# Reshaping a minibinder for a Panagrolaimus BTB domain protein

The starting design was a helical minibinder of 78 residues, modelled with its first and third helices against a BTB domain-containing protein from Panagrolaimus. All structures and outcomes here come from a structural model, so they are plausible predictions that no experiment has checked.

Target sequence: MLFGAWAKKEPIPITAHSYNDFKEFLTFLYLGKCKIDMDNVMAIVDLAESYNVQLLKDKCDQFLTHTDPTPENVFKICETLKIYSLQNALDNLYEYITINAVILLKNQSFLEVKKDVLMDIVKLERLVIKEEDLFDSESLKFFY

Starting binder: NDYREWAILLIQANRTKNLAERKRLRKRLARLAEKIAKEALEQGGDDEDEEMADAFLEIAEEVVAEVEAEEAEEAEAQ

The predicted pose of the binder on its target:
């Protein structure tokens, strides 16, 4: 309905959701606790980034490591995580991409992946080929 | 678009068990990576695009060196 900010999927009363998100942010600042869920995590990340609260950003990063991606959405999630420098969650999704690479390269979503994420995937894929070369010389370590 | 094709070839080459097919794919991979890097440098005007093109060129050079080493080993085996 409105502009592409992730808090604007439809005409939601701005005060209701923005207030709740900001309330959770303030709760973290005063009490060191914040209720994080899939509905509010990106708003809380944006607030933590805007106010330079690294500890809260790290908590959001840890929460996002439990995200279950799909072939249709994994690349867009990676792009967002990269923008906010949420590296632990991003590395987790990169592992998912490496494991499922053959299936994912056939998915329409791969056609639209941004160059910076694509380059990370390429670098990771180069690492996989080097480990296969080592496996052939050692013969018995089989973790792929 | 060319970057995506390159990534597809890389994944396919990594996951192919047939040595002759892998070698052929790796040669094509190297040539395409060099084409992408060259074209990106010719079109790019900002530092970010140039950095990405340099990264692809570095990977392409690695793959070409690996292929040449494999060909040298085959020649010595004869």
């Amino acid at each position: 309905m409105l502009f592409g900010a992730w808090a604007k999927k439809e005409p939601i009363p701005i005060t209701a959701h923005s207030y709740n998100d900001f309330k959770e942010f303030l709760t973290f600042l005063y009490l060191g606790k914040c209720k994080i869920d899939m509905d509010n995590v990106m708003a809380i990340v944006d607030l933590a980034e805007s106010y330079n609260v690294q500890l809260l950003k790290d908590k959001c990063d840890q929460f996002l490591t439990h995200t279950d991606p799909t072939p249709e959405n994994v690349f867009k999630i990676c792009e967002t995580l990269k923008i906010y420098s949420l590296q632990n969650a991003l590395d987790n999704l990169y592992e998912y991409i490496t494991i499922n690479a053959v299936i994912l390269l056939k998915n329409q979503s791969f056609l639209e992946v941004k160059k910076d994420v694509l380059m990370d995937i390429v670098k990771l894929e180069r690492l996989v080929i080097k480990e296969e070369d080592l496996f052939d010389s050692e013969s018995l370590k089989f973790f792929y | 678009n060319d970057y995506r094709e390159w990534a597809i070839l890389l994944i396919q080459a990594n996951r192919t068990k047939n040595l002759a097919e892998r070698k052929r794919l790796r040669k094509r991979l190297a040539r395409l990576a060099e084409k992408i890097a060259k074209e990106a440098l010719e079109q790019g005007g900002d530092d970010e695009d140039e950095e990405m093109a340099d990264a692809f060129l570095e990977i392409a050079e690695e793959v070409v060196a690996e292929v040449e080493a494999e060909e040298a080993e085959e020649a010595e085996a004869q």

On the binder's first helix, A7, I8, L10 and I11 covered a largely hydrophobic stretch of the target that included L105, F110, L118 and V122, while N14 and R15 met the target's E125. The third helix lay over the target's M119 and offered E62 and E66 to its R126. Throughout, residues numbered up to 78 are the binder's, and higher numbers are the target's.

## Round 1: I8L and E66I

The binder's I8 rested on the target's F110, and E66 formed a salt bridge with R126. As far as predicted binding went, replacing both was detrimental. The model could not place the variant reliably. Altered hydrophobic shape or the lost charge could have been responsible.

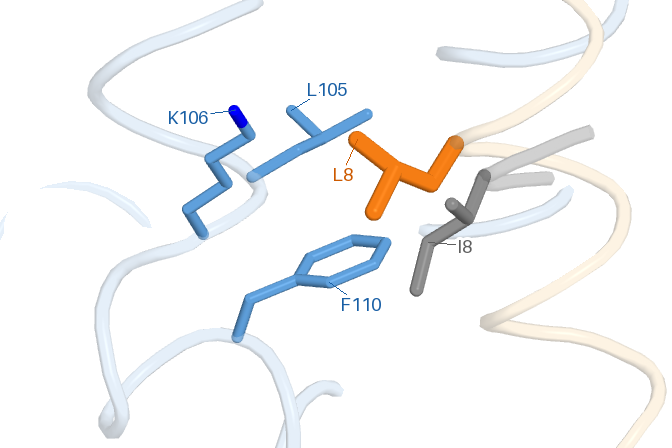
I8L beside the target's L105, K106 and F110, with the old side chain gray, the new one orange and target residues blue. These views use one predicted model apiece and draw its polar contacts as dashes; some don't hold up in repeat predictions, and the text doesn't count them.

## Round 2: A55E

A55, on the third helix, sat against the target's M119. Here was the deal with A55E: it was predicted to bind better, and it became the best design so far. Glutamate kept the M119 contact and added a salt bridge to K123, although the binder's W6 left V122. A longer side chain probably made fuller use of this surface, whether or not its charge mattered.

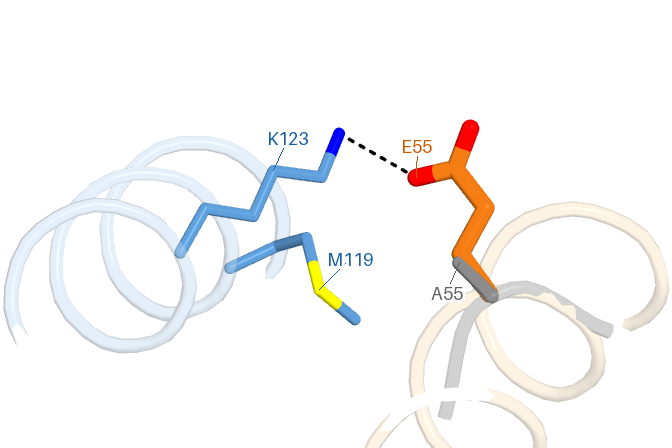
A55E with the target's M119 and K123.

## Round 3: F56L

In the best design so far, F56 lay against the target's M119 and V122. After F56L, the binder showed a large loss in predicted affinity. Leucine only grazed M119, and the binder's I59 also lost V122. The aromatic ring apparently filled space that a smaller hydrophobic side chain could not.

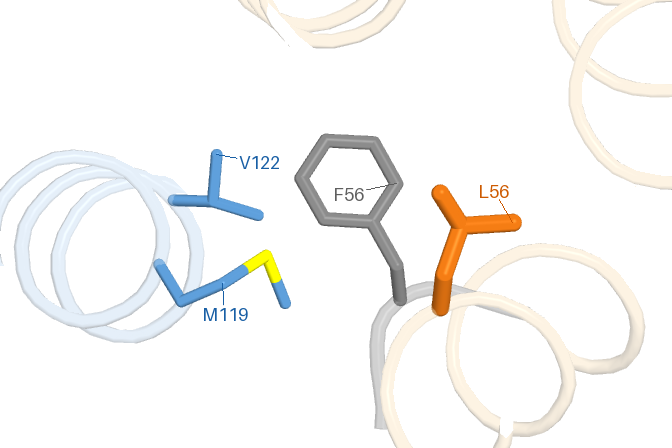
F56L with the target's M119 and V122.

## Round 4: R4E and Q12L

R4 now hydrogen-bonded to the target's backbone at F110, L111 and V113 and leaned on F110 and L111, while Q12 brushed L105. For modelled binding, the two replacements were harmful. L12 settled onto L105, but E4 kept only the L111 contact. Glutamate cannot donate hydrogen bonds to backbone carbonyls, which may have contributed.

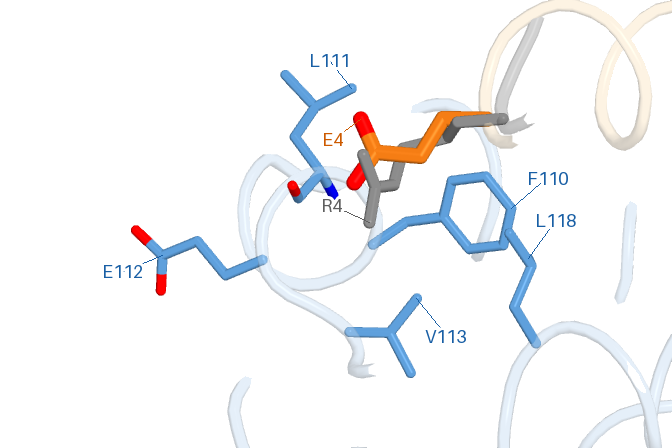
R4E with the target's F110, L111, V113 and L118.

## Round 5: R4S and N14D

This round replaced R4, with its backbone hydrogen bonds, and N14, which hydrogen-bonded to the target's E125 and touched I129. The variant was predicted to bind far worse. S4 reached only L111. D14 gained a salt bridge to R126 but lost E125, and the binder's L10 and I11 shed contacts too. Putting a negative charge near E125 may have unsettled the helix's fit.

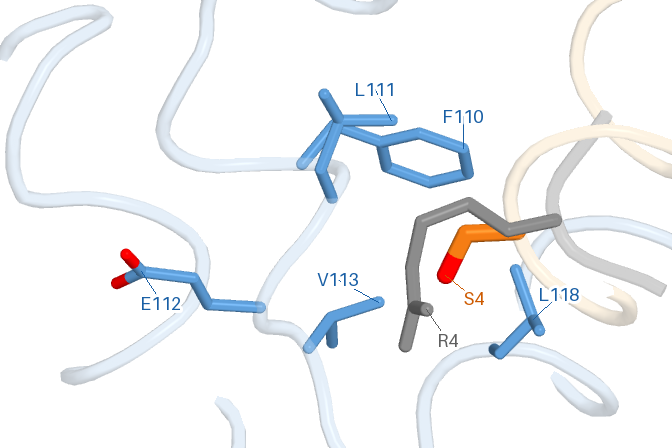
R4S with the target's F110, L111, V113 and L118.

## Round 6: R4M and I8L

R4 and I8 shared the target's F110, and I8 also touched L105. After both were replaced, computed affinity fell far below that of the best design so far. No dependable pose emerged. I8L had now appeared in two losing pairs, making it a suspect without isolating its effect.

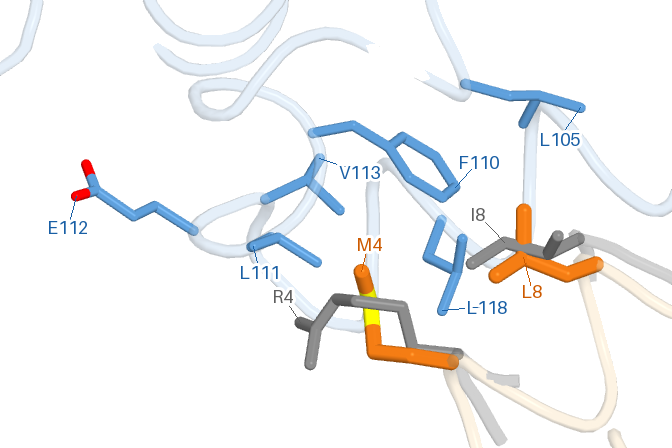
R4M and I8L with the target's L105, F110, L111 and V113.

## Round 7: R4Y and I11L

R4 held the target's backbone around L111, and I11 sat among A101, L105 and E125. In terms of predicted binding, this pair was detrimental. Y4 lay against L111 and L118 and kept a hydrogen bond to V113. L11 lost A101, and the binder's R15 shifted from V102 to A101. Leucine's different branching may have fitted less well, though tyrosine could also have been the cause.

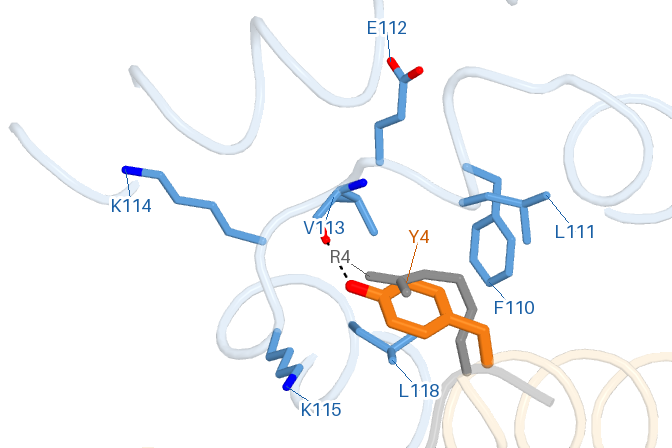
R4Y with the target's F110, L111, V113 and L118.

## Round 8: E62T and E66D

The binder's E62 and E66 each formed a salt bridge with the target's R126. With both shortened, the variant was expected to bind much worse. T62 made no lasting contact, D66 sat near the like-charged D133, and the binder's I59 lost V122. Losing both partners for R126 while adding repulsion probably explained the drop.

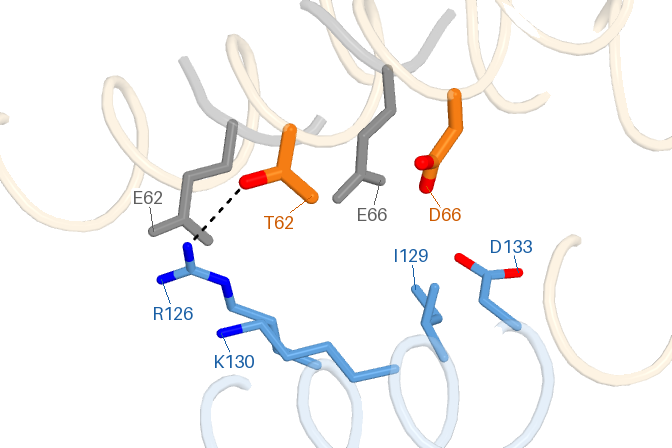
E62T and E66D with the target's R126, I129, K130 and D133.

## Round 9: R4H and L41E

R4 still bonded to the target's backbone, whereas L41, on the second helix, had no lasting target contact. After R4H and L41E, the binder gained predicted affinity, and both were carried forward.

H4 hydrogen-bonded to the backbone of L111 and V113 and nestled against L111 and L118. The binder's Y3, W6 and A7 picked up K115, V122 and F110, respectively. The compact ring may have let the helix seat better. E41 stayed clear of the target, but an indirect contribution remained possible.

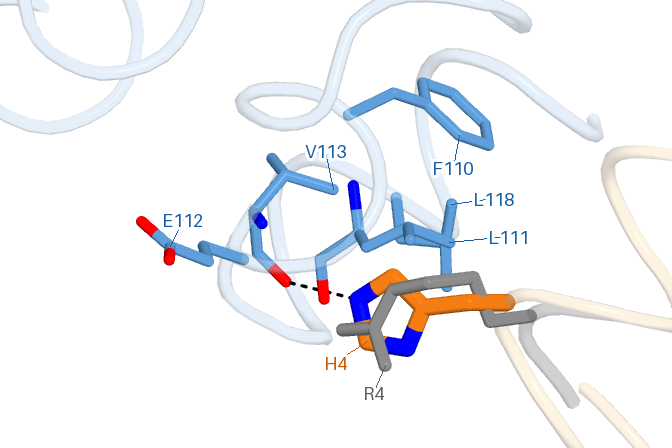
R4H with the target's F110, L111, V113 and L118.

## Round 10: R15F and I59M

R15 hydrogen-bonded to the target's T98 backbone, lay on V102 and formed a salt bridge with E125. I59 touched V122 and R126. As far as modelled binding went, these replacements were severely detrimental, leaving no reliable pose. Phenylalanine could supply neither of arginine's polar interactions, a likely cost, though methionine's share was unknown.

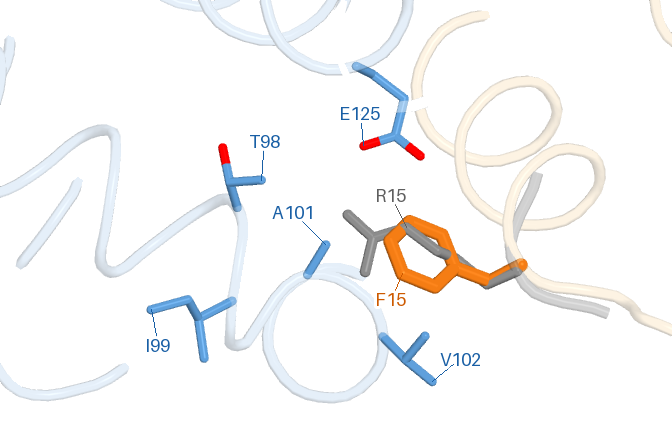
R15F, overlaid on the earlier design's pose, with the target's T98, V102 and E125.

## Round 11: E62D

E62 was paired with the target's R126. The verdict on E62D was that it was predicted to bind about the same, so E62 stayed. The shorter aspartate hardly reached R126. That salt bridge seemed dispensable by itself, perhaps because the binder's E66 still served the same arginine.

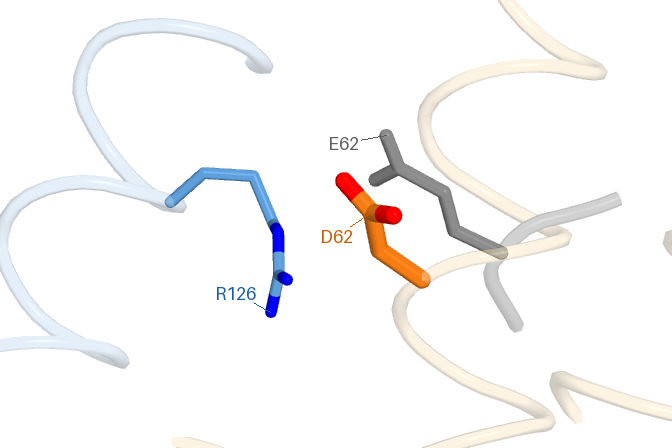
E62D with the target's R126.

## Round 12: R15I

This time R15, which linked the target's T98, V102 and E125, was replaced alone. After R15I, predicted affinity dropped sharply, and the model found no convincing placement. Hydrophobic bulk was apparently no substitute for arginine's reach, positive charge and hydrogen bonding.

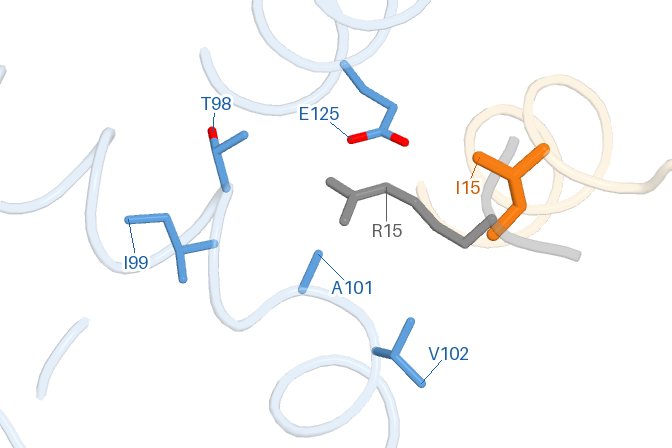
R15I, superimposed on the earlier design's pose, with the target's T98, V102 and E125.

## Round 13: L10K and Q12H

L10 lay against the target's V122, E125 and R126, while Q12 just touched L105. For predicted binding, the pair was very damaging, and the pose became uncertain. Lysine plausibly suffered from bringing a charge between hydrophobic V122 and positive R126, although Q12H was not tested separately.

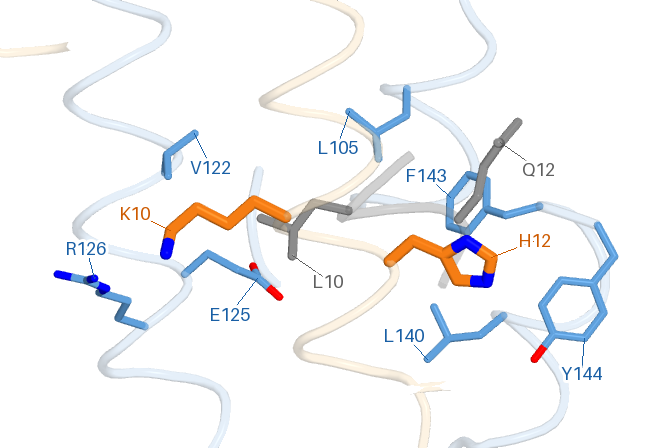
L10K and Q12H with the target's L105, V122, E125 and R126.

## Round 14: H4V and L10Y

H4 bonded to the target's backbone at L111 and V113, and L10 covered V122, E125 and R126. This variant was computed to bind about as well as the best design so far, and was not kept.

V4 touched F110 and L111 without hydrogen bonds, and Y10 retained V122 and E125. Several contacts went, including E66's salt bridge to R126, so the contacts did not explain the tie. Hydrogen bonds from position 4 were apparently not essential.

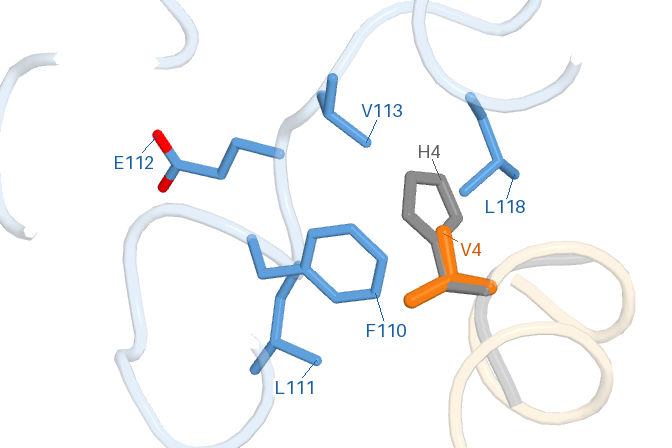
H4V with the target's F110, L111, V113 and L118.

## Round 15: Y3P and R15E

Y3 leaned on the target's K115, and R15 paired with E125. After both replacements, the binder showed a steep loss in expected affinity and had no trustworthy pose. Reversing the charge facing E125 probably swapped attraction for repulsion, and proline may also have altered the start of the helix.

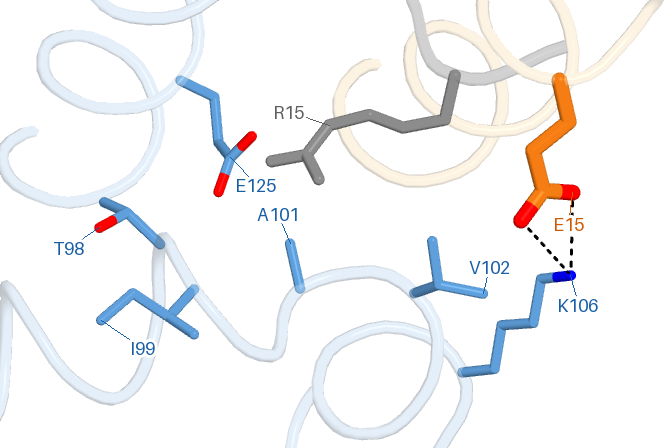
R15E with the target's T98, V102, K106 and E125.

## Round 16: E55K

E55 formed a salt bridge with the target's K123. As far as predicted binding went, E55K was neutral, and glutamate stayed. K55 lay along M119, which the binder's I59 now touched too. This suggested that a long side chain mattered more here than a particular charge.

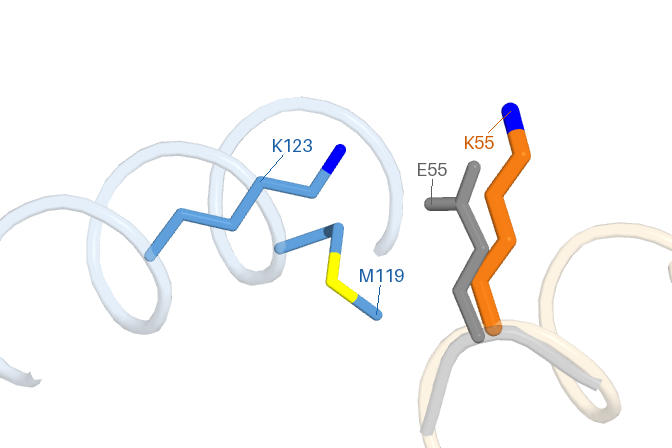
E55K with the target's M119 and K123.

## Round 17: N14L and E55P

N14 hydrogen-bonded to the target's E125, and E55 paired with K123. The resulting variant was predicted to bind far worse and could not be placed with confidence. Leucine cannot make that side-chain hydrogen bond, and proline tends to break helices, so either could have been at fault.

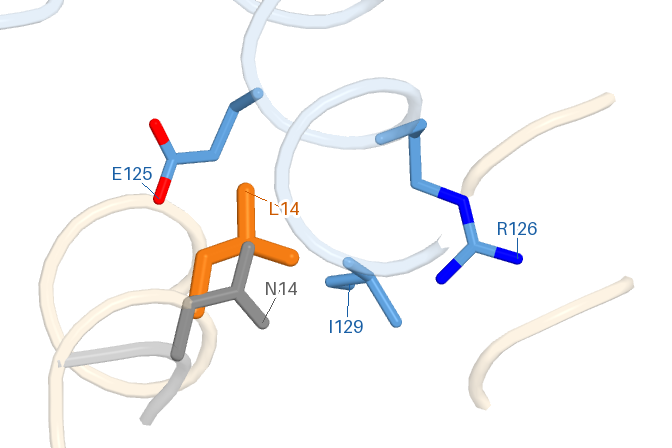
N14L, laid over the earlier design's pose, with the target's E125, R126 and I129.

## Round 18: A7Q and L10K

A7 was tucked against the target's F110 and L118, and L10 against V122, E125 and R126. After these replacements, modelled affinity was much lower, with no reliable pose. Glutamine may have crowded a space suited to alanine, but L10K had already featured in a heavy loss and might have sufficed.

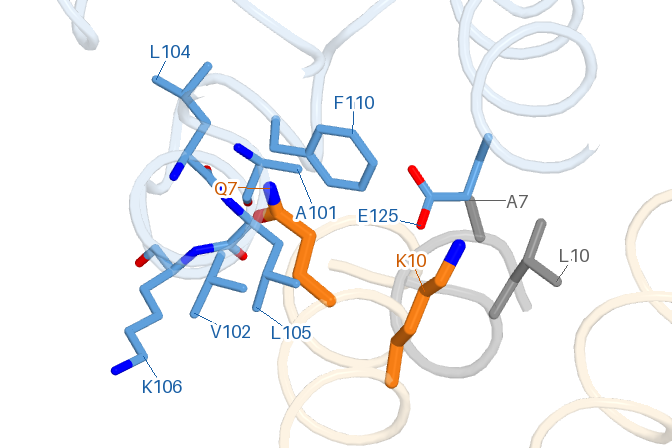
A7Q and L10K, overlaid on the earlier design's pose, with the target's L105, F110, V122 and E125 region.

## Round 19: Y3E and E34K

Y3 rested on the target's K115, while E34, on the second helix, made no lasting target contact. For predicted binding, the pair was beneficial, and both were kept. E3 formed a salt bridge with K115, and the binder's V63 gained contact with R126. The new charge pair was a likely reason, though K34, still away from the target, could have helped indirectly.

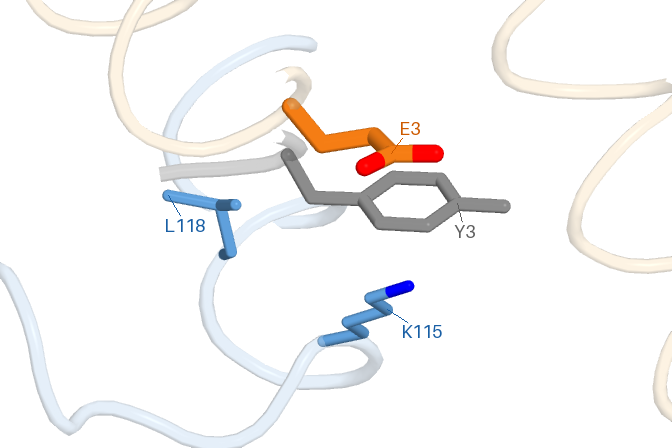
Y3E with the target's K115 and L118.

## The final design

The best design overall carried Y3E, R4H, E34K, L41E and A55E. It was predicted to bind far better than the start, with a confidently modelled interface.

Final binder: NDEHEWAILLIQANRTKNLAERKRLRKRLARLAKKIAKEAEEQGGDDEDEEMADEFLEIAEEVVAEVEAEEAEEAEAQ

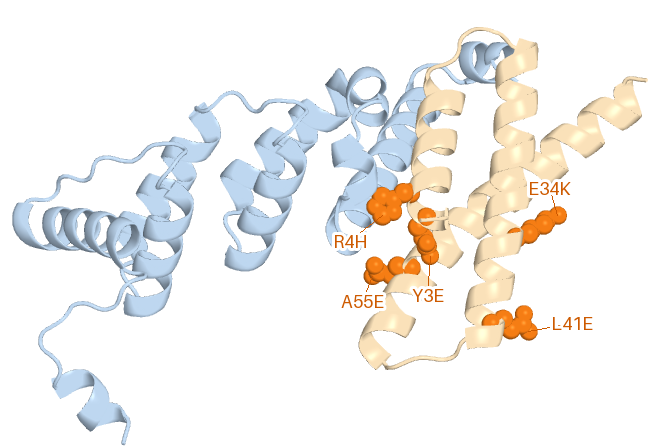
The final complex, with the target pale blue, the binder pale orange and side chains that differ from the start as orange spheres.

## What this target wants

The predictions favored a hydrophobic center on the binder: small A7, branched I8 and I11, and uncharged L10 against the target's L105, F110, L118 and V122, with F56 and I59 covering M119 and V122. The clearest evidence, from single replacements, was for keeping the aromatic ring at 56 and the arginine at 15, where R15 joined N14 in engaging the target's E125.

Around that center, the predictions favored an acid at binder position 3 facing K115, histidine at 4 beside L111 and V113, and glutamates at 62 and 66 facing R126. These preferences were softer, resting mostly on paired replacements: valine at 4 was tolerated alongside L10Y, and aspartate at 62 was tolerated alone. Position 55 favored a long side chain of either charge.

The predictions argued against leucine at 56 and hydrophobic or acidic residues at 15. With less certainty, they also disfavored leucine at 8, lysine at 10, replacing N14, proline in the third helix and removing both of R126's acidic partners at once.